# Nanobody mutations against an actinomycete helix-turn-helix protein

A leucine sits among arginines on one helix of the target, a helix-turn-helix protein from Actinomycetes, placing a nonpolar side chain amid positive charges. Every structure and binding change described here comes from computation, with nothing measured at the bench.

Target sequence: MVRQPLTPEQIEAGRRLGVRLRLARAGRDLAEVAHAAGISPETLRKIETGRLPSPGFGTIVCLGEALGVPVQELAATWRGGDLPLEAVS

Starting nanobody: QLQLVESGGGLVQAGGSLRLSCTASGSFLSMGWFRQGPGKEREFVASILTIDSSTYYADSVKGRFTISRDNAKNTLYLQMNSLKSEDTAVYYCAAADETSGGDLEIHWGKGTRVTVSS

Backbone model:
Amino acid sequence: MVRQPLTPEQIEAGRRLGVRLRLARAGRDLAEVAHAAGISPETLRKIETGRLPSPGFGTIVCLGEALGVPVQELAATWRGGDLPLEAVS
Amino acid sequence: QLQLVESGGGLVQAGGSLRLSCTASGSFLSMGWFRQGPGKEREFVASILTIDSSTYYADSVKGRFTISRDNAKNTLYLQMNSLKSEDTAVYYCAAADETSGGDLEIHWGKGTRVTVSS
């Protein structure tokens, strides 16, 4: 099995997601949140710092639940600053 | 070195409005507001990402509070409308920044008190 290299777009998406998740965690302990999401503390650290920029969907669902962030908002953060066209009437 | 200075707190009647400001000295990846009510834990209010200006709000403040940022002034705002007694709290500015080790740290301001009287 051959790993695909990360694109610049995926690296940037991972950084946006990581920063959003870190602020959502705020003063909560990293290990506590990681365990609530069913991942290792090191995995969460990689996600927050952008070193794991495309986490599995199940991981994103569990992090959203642990942090009280809707999955749709995490997905929009990862996709970037494109605004939905329907927001303009 | 990152410094956060809040202002704009005060006493206001229920149904009134206040605008909080937080001026930052330095660059950061994200900013937000938290609050701590009497006898309660500090809770999330709103945040904004510096990269793309996307916003996120706690359910309890959606539709009443608006977070915004003036990038030229490096200043974060929280416009609080339709204030309720349960909004009484010390409001803290928070900023996320990257350490030299690559981890993210949260920096906190000293807080500004908001009191909503009935």

Residues are numbered sequentially along each chain, without an antibody scheme. Each step mutates the template, meaning the best nanobody so far, whose binding loops are CDR1, CDR2 and CDR3.

## E105G

What happens when E105 in CDR3 becomes glycine? The variant is predicted to bind more weakly. E105 only grazes target R22, yet with glycine the nanobody cannot be placed reliably. So faint a contact explains little, and glycine may instead make the loop too flexible. The template keeps E105.

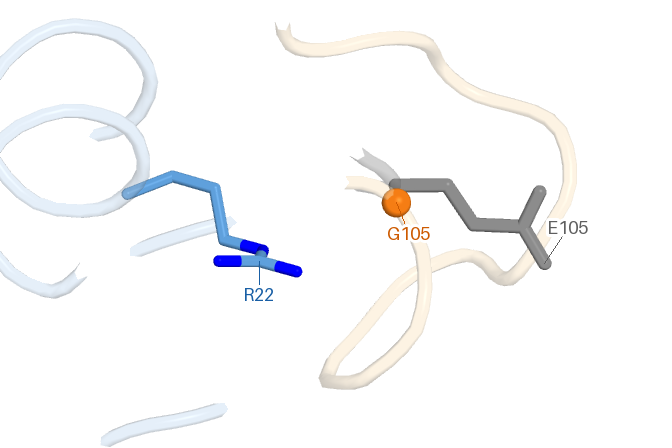
E105G beside target R22, with the old side chain in gray, the new in orange and target residues in blue. The close-ups each come from a single predicted structure, whose polar contacts are dashed; only those that persist from model to model count as bonds in the text.

## A96V

How does A96V, near the start of CDR3, fare? It brings a large predicted gain and becomes the template. Alanine has no lasting contact, whereas valine rests against target V19, R22 and L23. Its extra methyl groups probably fill a gap over the nonpolar part of this helix.

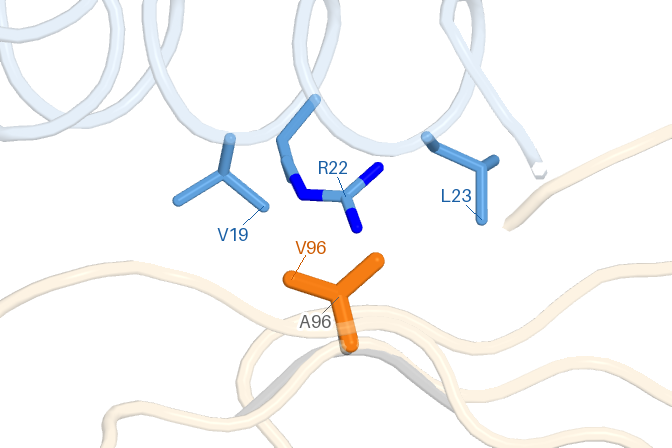
A96V with target V19, R22 and L23.

## T50V/D97S

What about T50V in CDR2 together with D97S in CDR3? Predicted affinity is higher, and both are carried forward. Neither position holds a steady contact before or after, so the contacts do not explain the gain, and neither mutation can be credited alone.

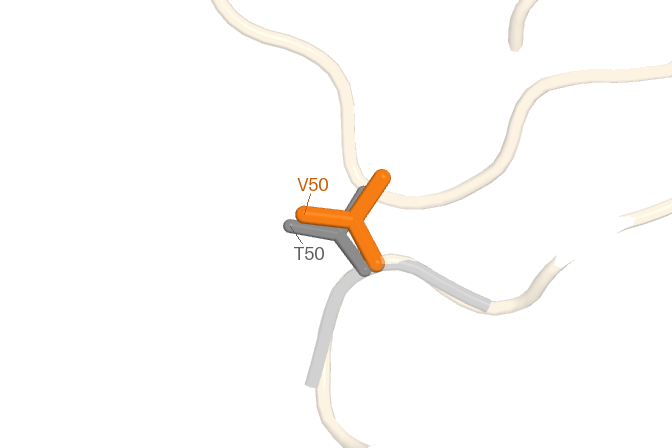
T50V, with no target residue near enough to draw.

## S30R/S47E

How does the nanobody respond to S30R/S47E, which adds charges in CDR1 and just before CDR2? It is predicted to bind far more weakly, and the template stands. S30 lightly brushes target V19 and L23, and S47 lies against that same leucine, but the variant has no dependable placement. Long, charged side chains may crowd this nonpolar patch, though either mutation could be responsible.

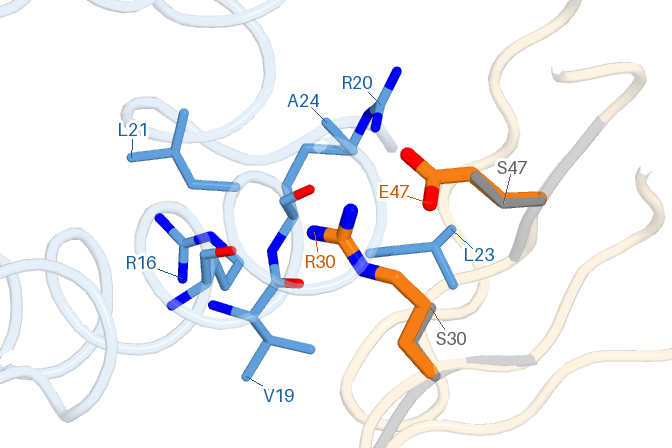
S30R/S47E overlaid on the template's pose, near target residues including V19, R20 and L23.

## S47F/E105Y

What do the aromatic rings of S47F/E105Y do? They cause a large predicted loss and are dropped. F47 keeps the contact with target L23 and reaches R20, while Y105 finds no steady partner. Nanobody F34 loses target A26, and nanobody Y56 loses both its packing against target R20 and its hydrogen bond to T77. A ring at 47 may push its neighbours away, although that mutation is not tested alone.

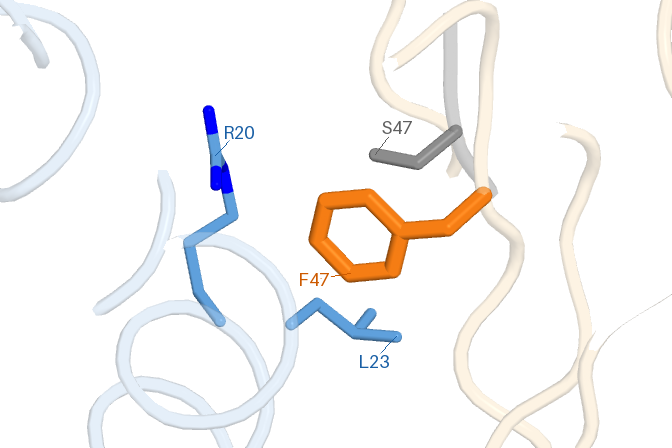
S47F with target R20 and L23.

## S54G

Does S54G in CDR2 make a difference? Predicted affinity is about the same, so S54 stays. Glycine gives up only a glancing contact with target G81 and D82, which apparently contributes little.

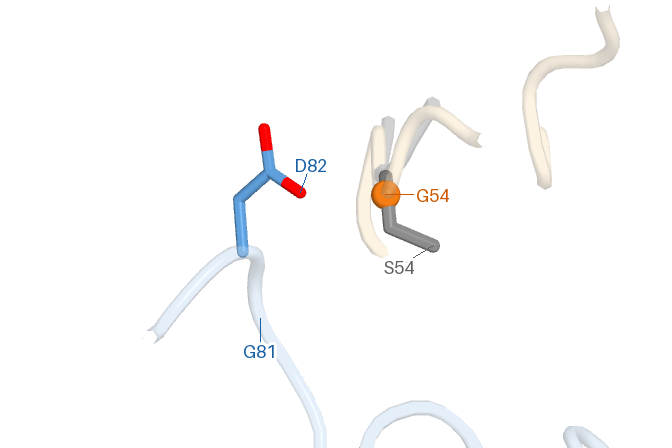
S54G with target G81 and D82.

## L29S

What follows from L29S in CDR1? The mutation is expected to reduce affinity sharply and is not kept. Both side chains meet target V19, but a small, polar serine presumably buries much less of that valine than leucine does.

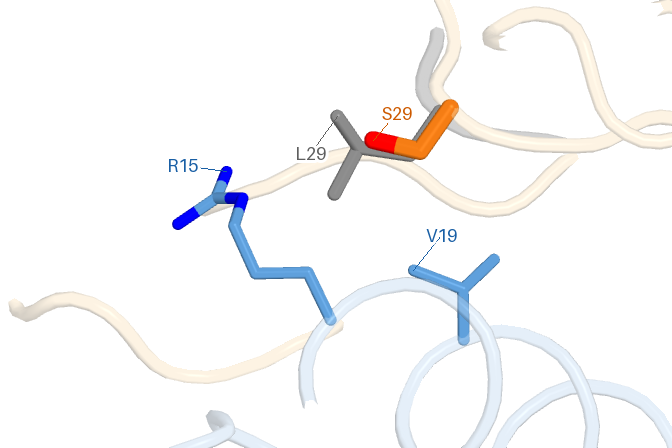
L29S with target R15 and V19.

## E98P/I106T

How does CDR3 take E98P/I106T? Predicted affinity is much lower, leaving the template as it is. Proline removes the salt bridge to target R15. Threonine trades isoleucine's packing against target R22 and A26 for a hydrogen bond to R22. Either change could be costly, and new packing by nanobody V96 and D103, on target V19 and R45 respectively, does not compensate.

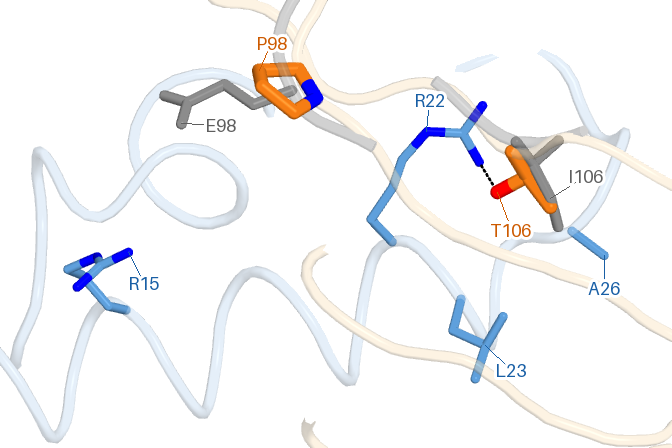
E98P/I106T with target R15, R22, L23 and A26.

## L104Q

What if L104 in CDR3 becomes glutamine? The result is a large predicted loss, and leucine stays. L104 nestles against target V19, R22 and E48, with a backbone hydrogen bond to R22. Glutamine still meets V19 and hydrogen-bonds to the backbone of E48, but lets go of R22. Its polar amide seems a poor substitute for leucine's nonpolar packing.

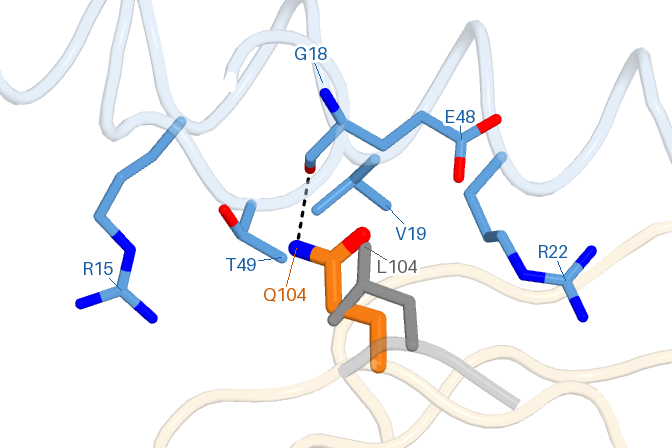
L104Q with target residues including V19, R22 and E48.

## L104F

And L104F, which is larger but still nonpolar? This variant is also predicted to bind far more weakly and is set aside. Phenylalanine retains leucine's contacts and adds target G18 and T49, while nanobody V96 picks up target V19. These added contacts do not account for the loss. The ring may simply fit the space less well.

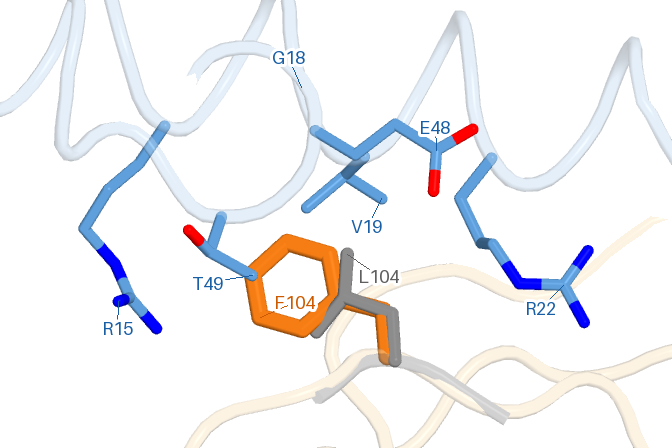
L104F with target residues including G18, V19, R22 and T49.

## S30M/E98W

What comes of enlarging side chains in CDR1 and CDR3 with S30M/E98W? Predicted affinity is far lower, and neither mutation is kept. M30 now presses against target V19, R20 and L23, while W98 lies on target T49 in place of the salt bridge to R15. Nanobody V96 gains target V19, and nanobody Y56 loses target R20. As with E98P/I106T, the missing salt bridge is a plausible cause, but crowding at 30 could also contribute.

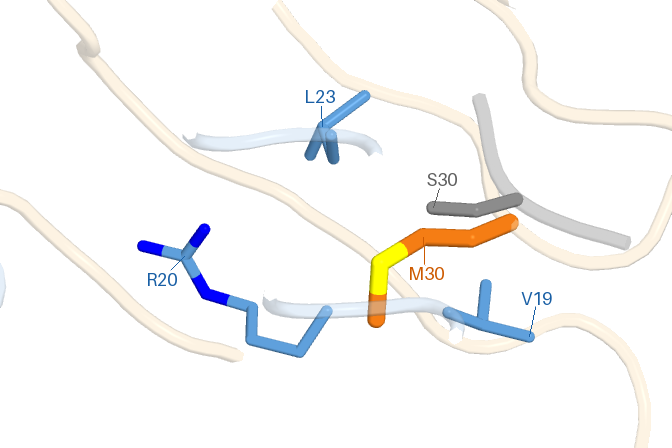
S30M with target V19, R20 and L23.

## S47D

How does S47D, at the edge of CDR2, compare? The variant is predicted to bind more tightly and becomes the template. Aspartate keeps serine's contact with target L23 and adds a salt bridge to R20. That arginine also gains packing from nanobody L49 and a backbone hydrogen bond from S54, while nanobody F44 reaches target L23. In exchange, nanobody L49 leaves target V19, and Y56 loses its hydrogen bond to target T77. Aspartate may be short enough to fit here while pairing with the arginine.

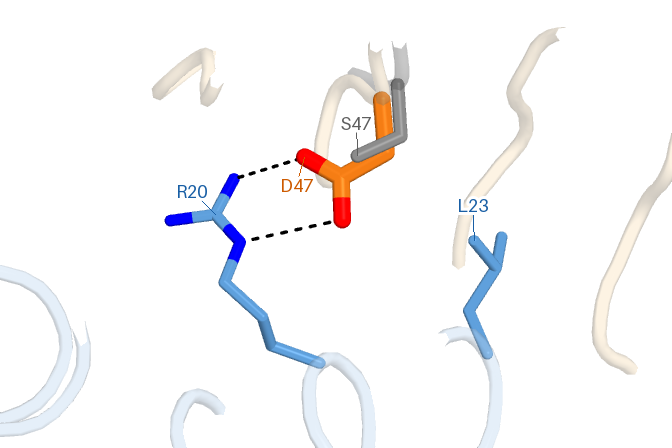
S47D with target R20 and L23.

## L29W/L104E

What is the effect of replacing two loop leucines through L29W/L104E? The pair is expected to reduce affinity greatly and is discarded. W29 keeps target V19 and adds R15, but E104 loses all of leucine's steady contacts, and nanobody F44 parts from target L23. Repulsion between the new glutamate and target E48 is plausible, though tryptophan may share the blame.

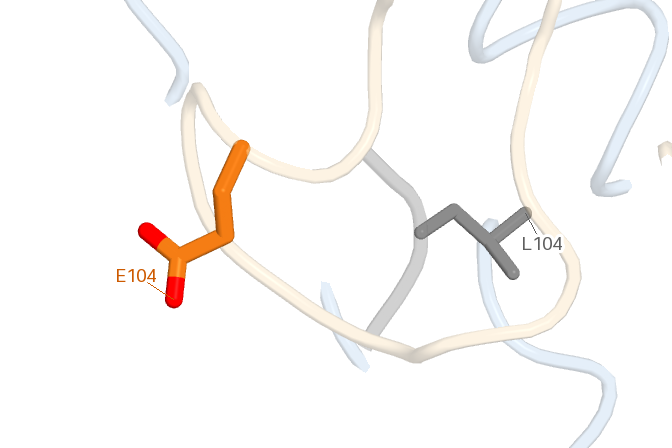
L104E with the template overlaid on the new pose and no target residue near enough to draw.

## D47S/L104W

Where does D47S/L104W lead? It gives a large predicted loss, so the template holds. Serine forfeits the salt bridge to target R20, and the neighbouring contacts gained with aspartate disappear, although nanobody L49 and Y56 now meet target V19 and T77 respectively. W104 keeps leucine's contacts and adds target R15, T49 and a hydrogen bond to the backbone of E48. Undoing S47D probably explains part of the loss, and L104F suggests that bulk at 104 adds to it.

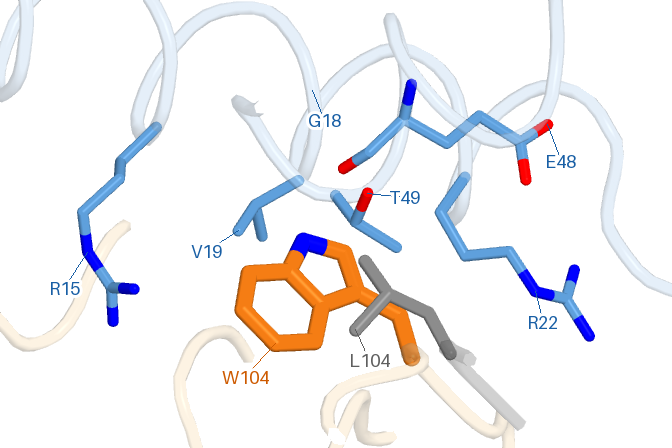
L104W with target residues including R15, R22, E48 and T49.

## E105Q

What does removing a CDR3 charge with E105Q do? Predicted binding is essentially unchanged, and E105 remains. Both side chains merely skim target R22. Read alongside E105G, this suggests that having a side chain here matters more than its charge.

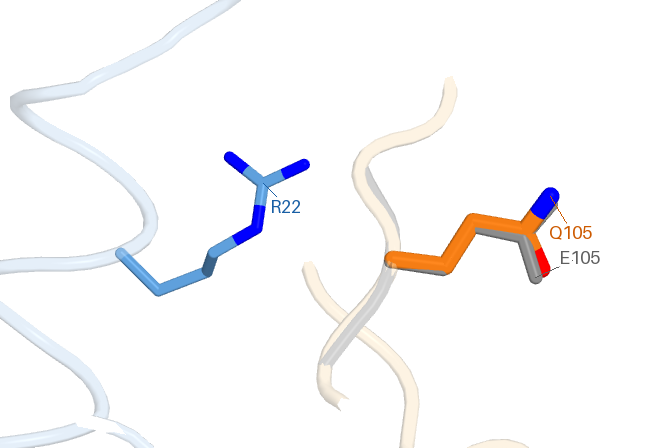
E105Q beside target R22.

## D52G/Y56A

What results from trimming the CDR2 region with D52G/Y56A? Predicted affinity is lower, and the template is retained. Glycine loses the salt bridge to target R16. Alanine preserves tyrosine's contacts with target R20 and E73 but misses V69. Elsewhere, nanobody K62 gains a salt bridge to target E73, and nanobody L104 slips off target E48. The effects of the lost charge and the lost ring cannot be separated.

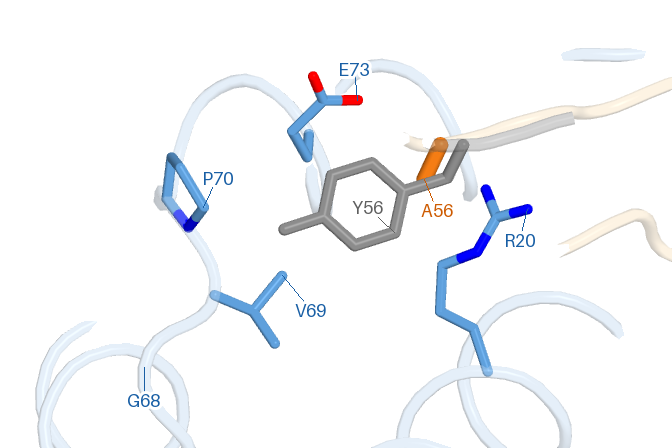
Y56A with target residues including R20, V69 and E73.

## I51L

Does I51L in CDR2 shift anything? Predicted affinity holds level, so isoleucine stays. Both isomers lie along target R15 and R16, which seem indifferent to where the side chain branches.

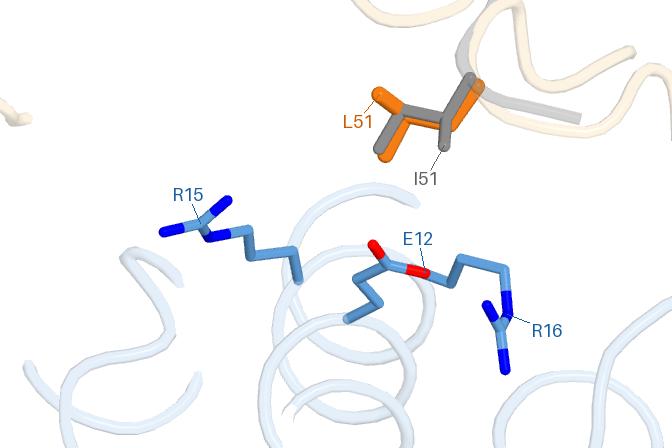
I51L with target E12, R15 and R16.

## L49I/V50L

How about L49I/V50L in the same loop? The variant is predicted to bind about as well as the template and is not adopted. I49 meets target R16 and R20 just as leucine does, and position 50 still lacks a steady partner.

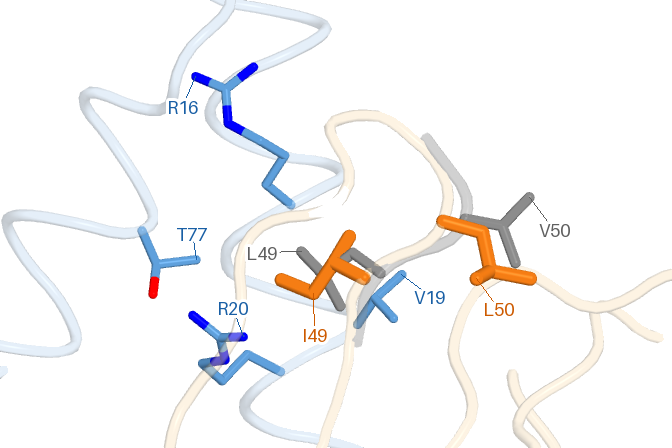
L49I/V50L with target R16, V19, R20 and T77.

## S53T

What does the extra methyl group of S53T do in CDR2? There is no appreciable change in predicted affinity, and S53 is kept. Neither side chain engages the target consistently.

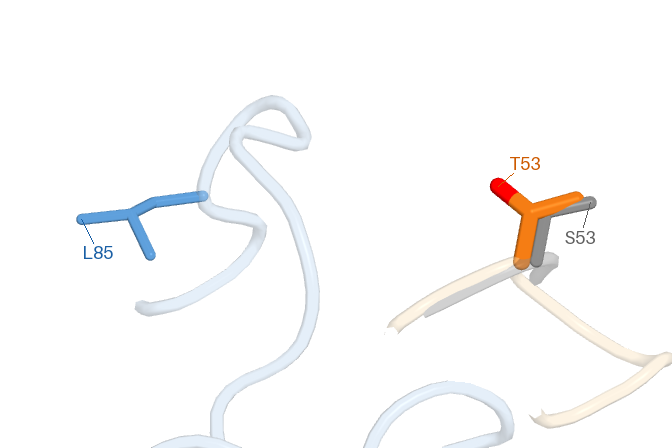
S53T near target L85.

## What the target wants from a binder

The best design overall carries S47D/T50V/A96V/D97S and is predicted to bind far more tightly than the start.

Its sequence: QLQLVESGGGLVQAGGSLRLSCTASGSFLSMGWFRQGPGKEREFVADILVIDSSTYYADSVKGRFTISRDNAKNTLYLQMNSLKSEDTAVYYCAAVSETSGGDLEIHWGKGTRVTVSS

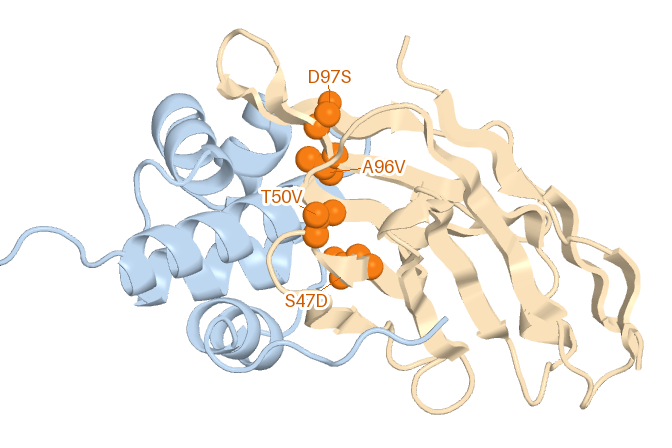
The final complex, with the target in pale blue, the nanobody in pale orange and side chains that differ from the start as orange spheres.

The predictions favor medium-sized aliphatic side chains over target V19, R22 and L23. Single mutations support valine at nanobody position 96 and leucine at 29 and 104. Nanobody F34, F44, I106 and W108 extend this nonpolar cover across target L23 and A26.

Around that patch, they favor acidic side chains facing arginines. The clearest case is nanobody D47 with target R20. Nanobody D52, E98 and D103 pair with target R16, R15 and R45 respectively, though no step isolates their contributions. In the CDR2 region, aliphatic residues at 49 and 51 and the ring of Y56 also lie against the target's arginines, and conservative swaps at 49, 50, 51 and 53 are tolerated.

The predictions argue against serine at nanobody position 29, glycine at 105, and polar or aromatic replacements at 104, even those that add contacts. Paired mutations also suggest, less certainly, avoiding long side chains at 30 and 47 and keeping the acids at 52 and 98.